# Reshaping a nanobody against the hydrolase RBBP9

Our target is RBBP9, a serine hydrolase found in animals. The site we are looking at is built mostly from loops, with a few helical residues, and it mixes hydrophobic side chains, acidic groups and exposed backbone.

Here is the target: MTQFVIVPGNGGGDVESSNWYAWARDKLKELPGVEVTLTNMPDPVLARKSVWVPFMHEKLHCSENTVIIGHSSGAEAAMRYTEKYKVKGIILVSACFTDLGSETEKVSGYYDDPWLWEEIKSNTDFIIQFGSEDDPFISFKSEQCVVAENLQSDFRKFSDRGHFMSSTFPELINTIKDLNNI

And here is the starting nanobody: EVQLVESGGGLVQPGGSLRLSCAASGFTFSNSYIIHWVRRAPGKGEELVARIYPPTGYTYYADSVKGRFTISADISKNTAYLQMNSLRVEDTAVYYCARSDRGGFFYGPGIYADHWGQGTLVTVSS

Folding the sequences together gives this model.
Amino acid sequence: MTQFVIVPGNGGGDVESSNWYAWARDKLKELPGVEVTLTNMPDPVLARKSVWVPFMHEKLHCSENTVIIGHSSGAEAAMRYTEKYKVKGIILVSACFTDLGSETEKVSGYYDDPWLWEEIKSNTDFIIQFGSEDDPFISFKSEQCVVAENLQSDFRKFSDRGHFMSSTFPELINTIKDLNNI
Amino acid sequence: EVQLVESGGGLVQPGGSLRLSCAASGFTFSNSYIIHWVRRAPGKGEELVARIYPPTGYTYYADSVKGRFTISADISKNTAYLQMNSLRVEDTAVYYCARSDRGGFFYGPGIYADHWGQGTLVTVSS
């Protein structure tokens, strides 16, 4: 049994009507032996590490059988979770590793400590990363590529997906279907 | 002091057009701020209408207004605009301009925005 946990970007919107999240959950549920978790996160505006990482562990029941799909702030949450806990895999969408000069990101806690890239890699069986060159918020070269270099992720690159806020995301589903042991 | 001042509201017939302005002071649009237009219809909660990230010109629209409304920003005038075309009775609301940093682009309009304007009333009625 593989659990997929979709961790949204911050913003406080209902995950059922935001971006591709509910669409992806529904597609993943068609796979045999899969459980999918998609729920509104606590502290949705600040998305603080001190709230989201414990919530993922204690309330969403992330475990070594979990694939975490993290979008934007959810990607940083996935990475910080995986510093501490073993998971089956992580899939990062629009990831960054700095606070981007943003007041909200500065107070979130995700960037207060050095990233433990080797711990992340040792705690997961695979790392897939989706990024787009035209992301208007997160620099492709100075953020997304740096994350990919440090994690040696399977980096799936696009030129026209912006911040991945469309209502569907077929490439995510196709990539997951190609994974072994799912 | 950060201020956002909306203008351009008024009475318009269905199918008509209005252009709202949001003049900002106390910060510049060249910084990492997102400008939102949010509306509140009588007896209803807040509804995001549109967002713009002025440094790159990135925009987002609620489905209810796509194709009819256009958000824009003039960095040199430190002013954002909402061009509202093909107005409908259900567009009747007080329209607010609001600010958040780019880390809050996904926020619902009432959750994070650190500054709000006073609002400008738009009435669409025959």
């Amino acid at each position: 049994m593989t659990q997929f946990v979709i961790v949204p970007g911050n913003g406080g919107g209902d995950v059922e009507s935001s971006n591709w999240y509910a669409w992806a959950r529904d597609k993943l549920k068609e796979l045999p032996g899969v459980e999918v978790t998609l729920t509104n996160m606590p502290d949705p505006v600040l998305a603080r590490k001190s709230v989201w990482v414990p919530f993922m562990h204690e309330k969403l029941h992330c475990s070594e059988n979990t694939v975490i799909i993290g979008h934007s702030s959810g990607a940083e949450a996935a990475m910080r979770y995986t510093e501490k806990y073993k998971v089956k895999g992580i899939i990062l969408v629009s990831a960054c590793f700095t606070d981007l000069g943003s007041e909200t990101e500065k107070v979130s806690g995700y960037y207060d400590d050095p990233w433990l890239w080797e711990e992340i890699k040792s705690n997961t069986d695979f790392i897939i990363q989706f990024g787009s060159e035209d992301d208007p918020f997160i620099s492709f070269k100075s953020e997304q590529c740096v994350v990919a270099e440090n994690l040696q992720s399977d980096f799936r690159k696009f030129s026209d997906r912006g911040h991945f806020m469309s209502s569907t995301f077929p490439e995510l589903i196709n990539t997951i279907k190609d994974l072994n042991n799912i | 002091e950060v201020q956002l001042v909306e203008s351009g509201g008024g009475l318009v017939q269905p199918g008509g057009s209005l252009r709202l302005s949001c003049a900002a002071s106390g910060f510049t649009f060249s910084n990492s701020y997102i400008i939102h237009w949010v509306r509140r219809a009588p007896g209803k909660g807040e509804e995001l209408v549109a967002r713009i990230y002025p440094p790159t010109g990135y925009t987002y629209y609620a489905d209810s207004v796509k194709g009819r409304f256009t958000i824009s920003a003039d960095i040199s005038k430190n002013t954002a605009y909402l061009q509202m075309n093909s107005l409908r009775v259900e567009d009747t609301a007080v329209y607010y301009c609001a600010r958040s940093d780019r880390g809050g682009f996904f926020y619902g309009p009432g959750i994070y925005a650190d500054h709000w304007g006073q609002g400008t009333l738009v009435t669409v009625s025959s």

Numbering is sequential along each chain, rather than by an antibody scheme. All the structures and effects on binding here come from computational prediction, not from laboratory measurement.

At the outset, the binder's CDR2 rests against target P136, F137 and M165, while its CDR3 stretches across the site, reaching target N10, V45, L100 and T104 among others. Each mutant is made from the running best and compared with it.

## G108→S, I111→N and Y112→V

With G108→S, I111→N and Y112→V, the binder likely ranks below the running best, our starting design. Of these CDR3 residues, only Y112 has a steady contact beforehand, against target V45. Valine may be too short to keep it, but the mutant has no reliable placement to inspect.

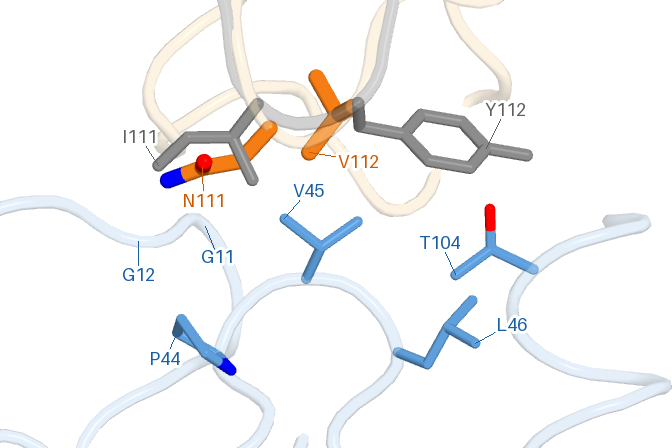
Y112→V and I111→N are laid onto the earlier pose near target G11, P44 and V45, with old side chains gray, new ones orange and target residues blue. Throughout, dashed lines are the polar contacts of just the one model drawn; the description keeps to bonds found in a majority of the models.

## T56→F, R102→Q and F106→H

For this binder, T56→F, R102→Q and F106→H are predicted to hinder binding. Originally, T56 grazes target P136, R102 lies against target L100 and F137, and F106 meets target G9, N10, H163 and M165. The new pose is uncertain. A smaller, more polar ring at 106 could be one cost.

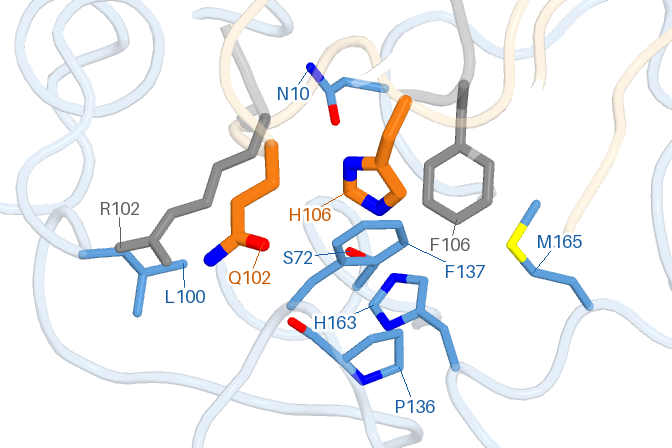
F106→H and R102→Q appear with target N10, L100, F137, H163 and M165.

## Y53→W, D101→K and R102→I

Note that Y53→W, D101→K and R102→I are expected to weaken the complex. Binder Y53 and R102 both touch target F137, and binder D101 hydrogen-bonds to target S102, T104 and the E103 backbone. Lysine cannot accept those bonds, which makes it a suspect, although no dependable structure emerges.

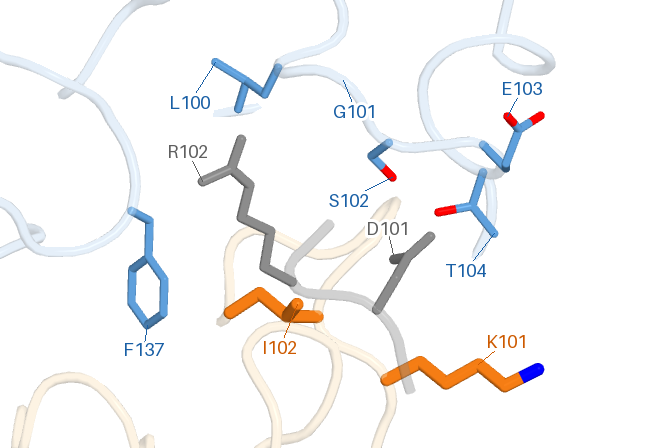
R102→I and D101→K are shown beside target L100, S102, E103, T104 and F137.

## I34→L, Y53→H and F105→Y

With I34→L, Y53→H and F105→Y, the binder likely falls below the running best. All three original residues border target F137, I34 only faintly, and F105 also meets target M165. The model cannot place this mutant with confidence. Perhaps more polar rings suit that hydrophobic patch poorly.

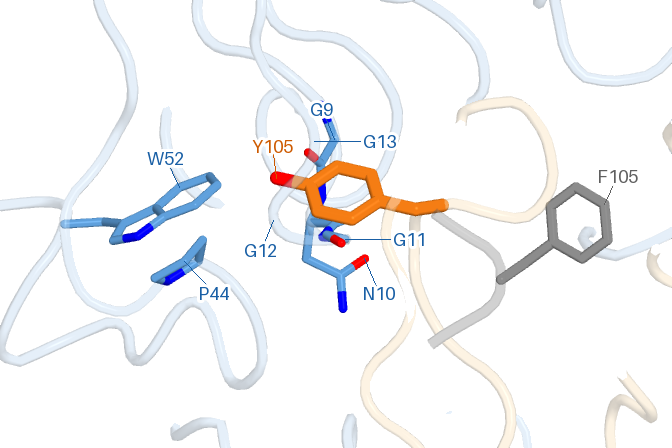
F105→Y is overlaid on the earlier pose, with target N10, G11, P44 and W52.

## T56→A

T56→A, alone in CDR2, is predicted to hinder binding. Threonine only brushes target P136, yet with alanine the binder has no settled position. So light a contact does not explain the loss.

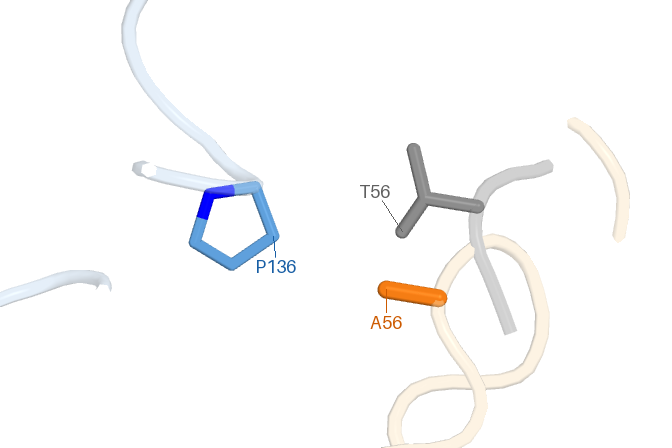
T56→A is shown next to target P136.

## Y107→I

Y107→I is expected to leave the strength of the complex about unchanged. In CDR3, tyrosine rests on target G11, whereas isoleucine meets target N19, H163 and M165. Meanwhile binder F106 loses its contact with M165, so gains and losses may cancel. We keep the starting design.

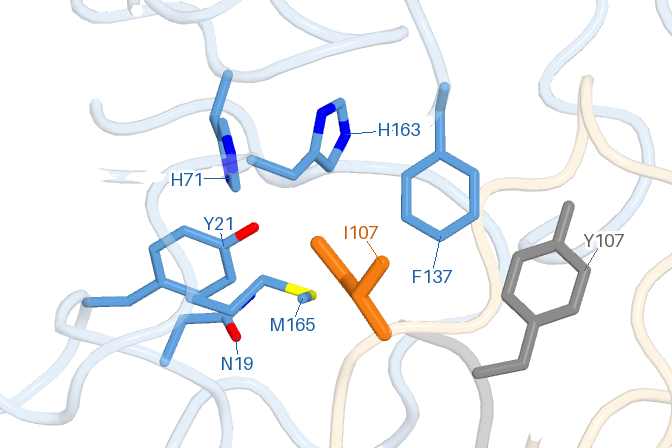
Y107→I appears with target N19, H163 and M165, the old binder laid onto the new pose.

## Y53→T, F105→M and Y112→W

With Y53→T, F105→M and Y112→W, the binder likely ranks below the running best. The first two substitutions take aromatic rings away from target F137, and the third enlarges the ring at target V45. Either change could spoil the fit, and the mutant's pose is too uncertain to tell us which.

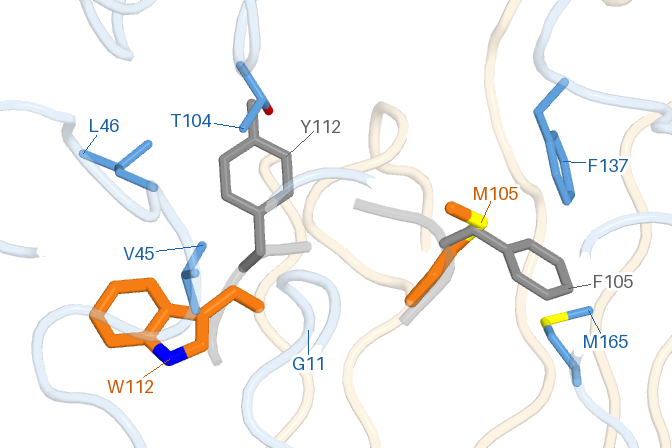
Y112→W and F105→M are overlaid on the earlier pose near target V45, F137 and M165.

## R102→F

For this binder, R102→F is predicted to help binding. In CDR3, arginine hydrogen-bonds to the backbone of target L100 and leans on L100 and F137. Phenylalanine gives up the bond but keeps both neighbours, suggesting that this greasy spot prefers a hydrophobic ring to a charged chain. This mutant becomes the running best.

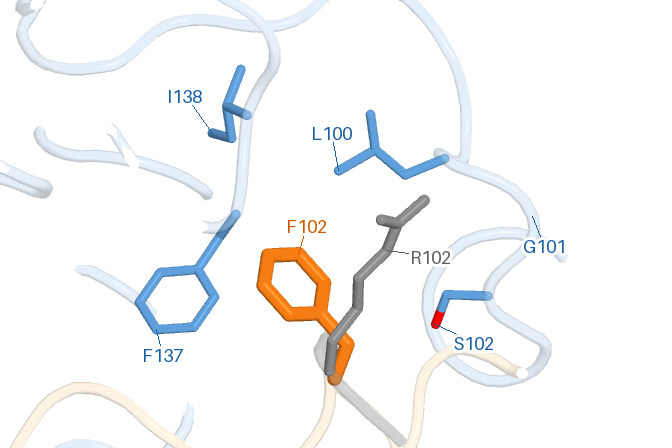
R102→F is shown among target L100, S102, F137 and I138.

## F105→Q

Note that F105→Q is expected to weaken the complex. In the current running best, binder F105 only skims target N10 and G11, yet glutamine leaves no trustworthy pose. The contacts do not account for this, though the ring might help shape CDR3.

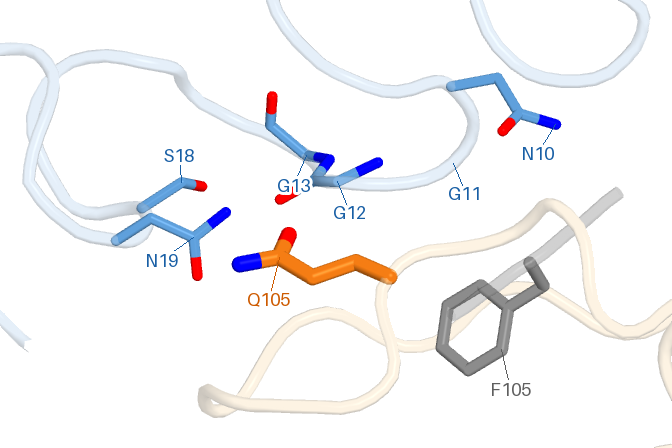
F105→Q is overlaid on the earlier pose near target N10, G11, G12 and N19.

## G103→Y and F105→W

With G103→Y and F105→W, the binder likely ranks above the running best. Glycine offers just a backbone hydrogen bond to target N10. Tyrosine nestles against target N10, T104 and E105 and hydrogen-bonds to S73 and E105, a sensible use of a ring with a polar tip.

The pose shifts, and W105 sits on target F137. Binder F102 also gains target S102, and binder F106 gains target H163. We cannot divide the credit, and both substitutions carry forward.

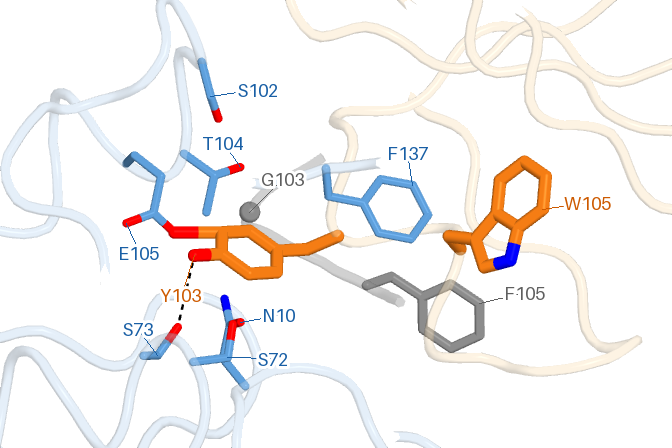
G103→Y and F105→W appear with target N10, S73, T104, E105 and F137.

## Y58→K, F102→Y and W105→S

Together, Y58→K, F102→Y and W105→S are predicted to hinder binding severely. All three original rings touch target F137, with Y58 also on target P136 and F102 on target L100, S102 and E105. No convincing arrangement emerges, plausibly because so much hydrophobic cover around F137 disappears at once.

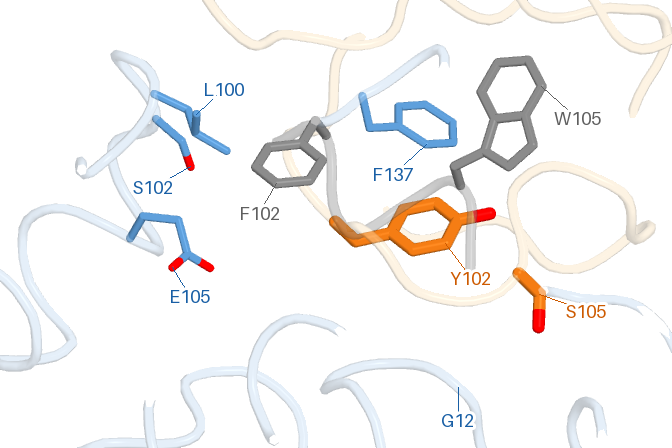
F102→Y and W105→S are overlaid on the earlier pose beside target L100, E105 and F137.

## F102→R, Y103→F and Y107→G

F102→R, Y103→F and Y107→G are expected to weaken the complex greatly. The binder shifts, and R102 forms a salt bridge with target E105, while F103 moves over to target L100 and F137. Position 107 leaves target V45, and binder S32 and T56 lose hydrogen bonds to the target backbone. Removing the Y103 hydroxyl may release an anchor, and the new salt bridge apparently cannot compensate.

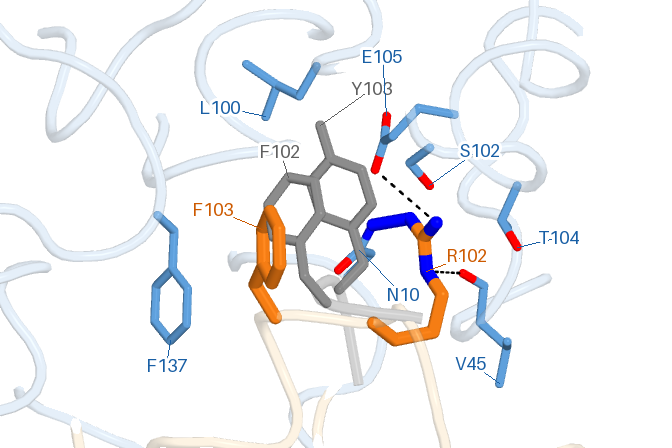
F102→R and Y103→F appear with target V45, L100, E105 and F137, the old binder laid onto the new pose.

## N31→S and F102→I

With N31→S and F102→I, the binder likely ranks far below the running best. N31, in CDR1, has no steady partner, whereas F102 touches target L100, S102, E105 and F137. Isoleucine may cover too little of that surface in this setting, but we have no reliable pose to check.

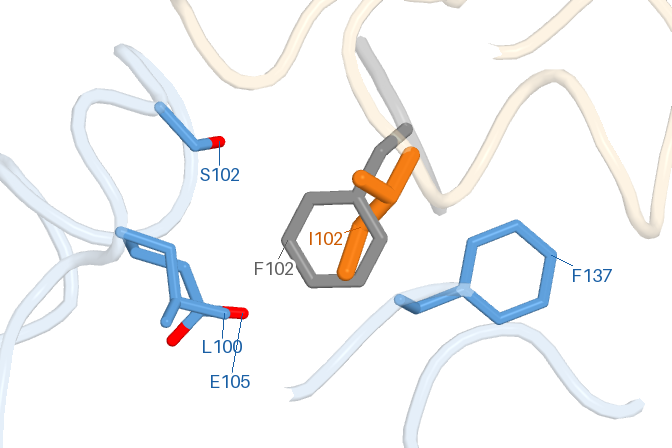
F102→I is shown with target L100, S102, E105 and F137.

## F106→P

For this binder, F106→P is predicted to hinder binding severely. The CDR3 phenylalanine spans target F137, H163 and M165, and with proline the binder's placement becomes uncertain. Proline both removes the aromatic ring and restricts the backbone, and either could matter.

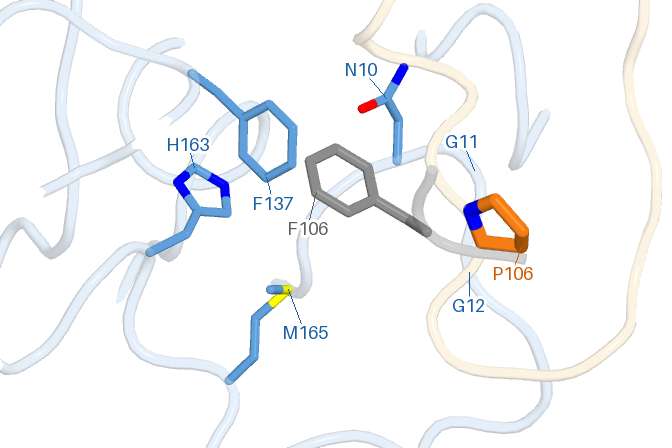
F106→P is shown among target G11, F137, H163 and M165.

## I34→V, G57→D and Y107→G

Note that I34→V, G57→D and Y107→G are expected to strengthen the complex. Positions 34 in CDR1 and 57 in CDR2 make no steady contact before or after. Position 107 trades its hold on target V45 for a faint touch on target G11, and binder S32 loses target S102.

However, binder Y112 now settles against G11 and hydrogen-bonds to its backbone. Glycine may give CDR3 room to adjust, though its effect is not isolated. All three substitutions join the running best.

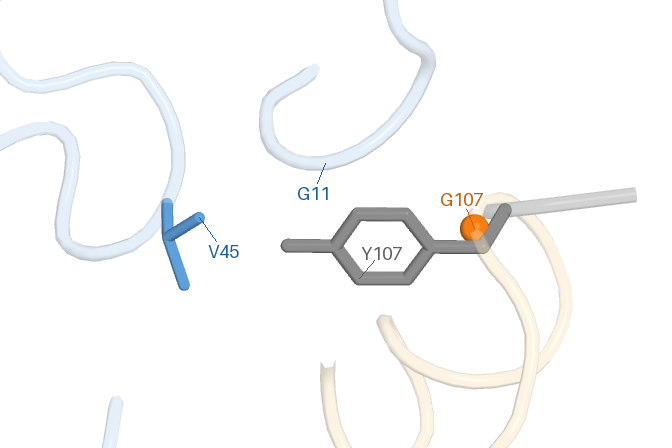
Y107→G appears beside target G11 and V45.

## N31→S, Y33→H and F102→I

With N31→S, Y33→H and F102→I, the binder likely ranks above the running best. In CDR1, position 31 still has no steady partner, but H33 hydrogen-bonds to target E103, which tyrosine only grazes. I102 keeps target F137 and lets go of L100. Binder F106 gains target G11 and binder I111 gains target V45, while binder Y112 loses its bond to G11 and binder D101 comes near the like-charged E103.

Remember that N31→S and F102→I fare badly as a pair earlier on. The difference could lie in H33, in the substitutions adopted in between, or in both. We carry all three forward.

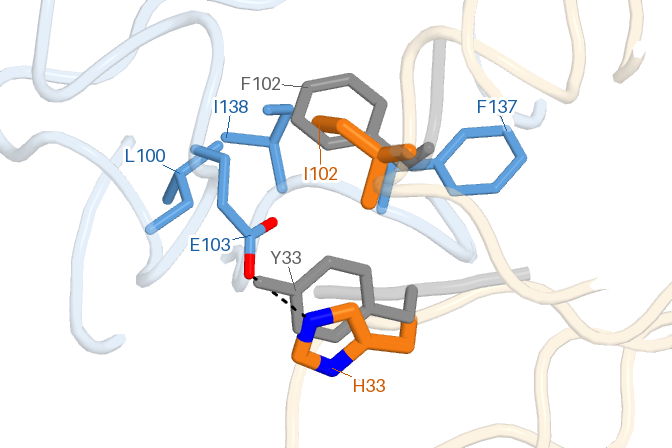
F102→I and Y33→H are shown with target L100, E103 and F137.

## H33→G, Y103→F and F106→W

Together, H33→G, Y103→F and F106→W are predicted to hinder binding severely. Glycine loses the bond to target E103. F103 cannot hydrogen-bond to target S73 and E105, and it moves to target F137 and H163 as the pose shifts. W106 retains target F137 and M165, but binder I102 and W105 both leave F137. Added contacts from binder D101 seem insufficient to offset all this.

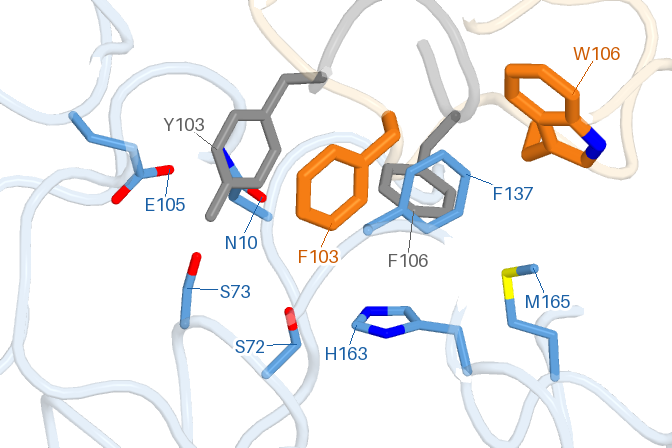
Y103→F and F106→W appear with target S73, E105, F137, H163 and M165.

## What this target asks of a binder

The overall best carries N31→S, Y33→H, I34→V, G57→D, R102→I, G103→Y, F105→W and Y107→G. It is predicted to bind far better than the starting design, with a confidently modelled interface.

Here is its sequence: EVQLVESGGGLVQPGGSLRLSCAASGFTFSSSHVIHWVRRAPGKGEELVARIYPPTDYTYYADSVKGRFTISADISKNTAYLQMNSLRVEDTAVYYCARSDIYGWFGGPGIYADHWGQGTLVTVSS

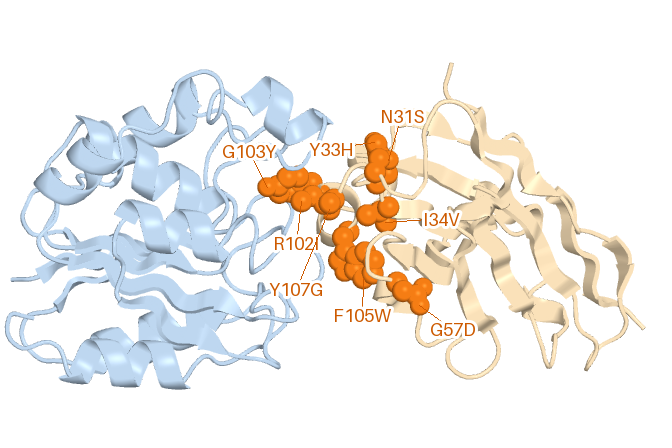
The whole final complex shows the target in pale blue and the binder in pale orange, with side chains that differ from the start as orange spheres.

So what do the predictions favor? First, they favor hydrophobic cover around target F137, supplied by binder Y53, Y58, I102, W105 and F106. Aromatic rings suit 105 and 106. At 102, phenylalanine beats arginine, while isoleucine depends on its surroundings.

Second, they favor well-placed hydrogen bonds beside that patch: binder Y103 to target S73 and E105, binder D101 to target S102 and T104, and binder H33 to target E103, which also forms a salt bridge with binder R99.

Third, they favor a close fit to the target's backbone, with binder T56 at target P136, binder G107 at target G11, and binder Y112 at target P44 and V45.

On the evidence of single substitutions, the predictions disfavor alanine at binder position 56, glutamine at 105 and proline at 106. More tentatively, because other changes come along, they argue against reversing the charge at 101, stripping rings from around target F137, or removing the hydroxyl of binder Y103.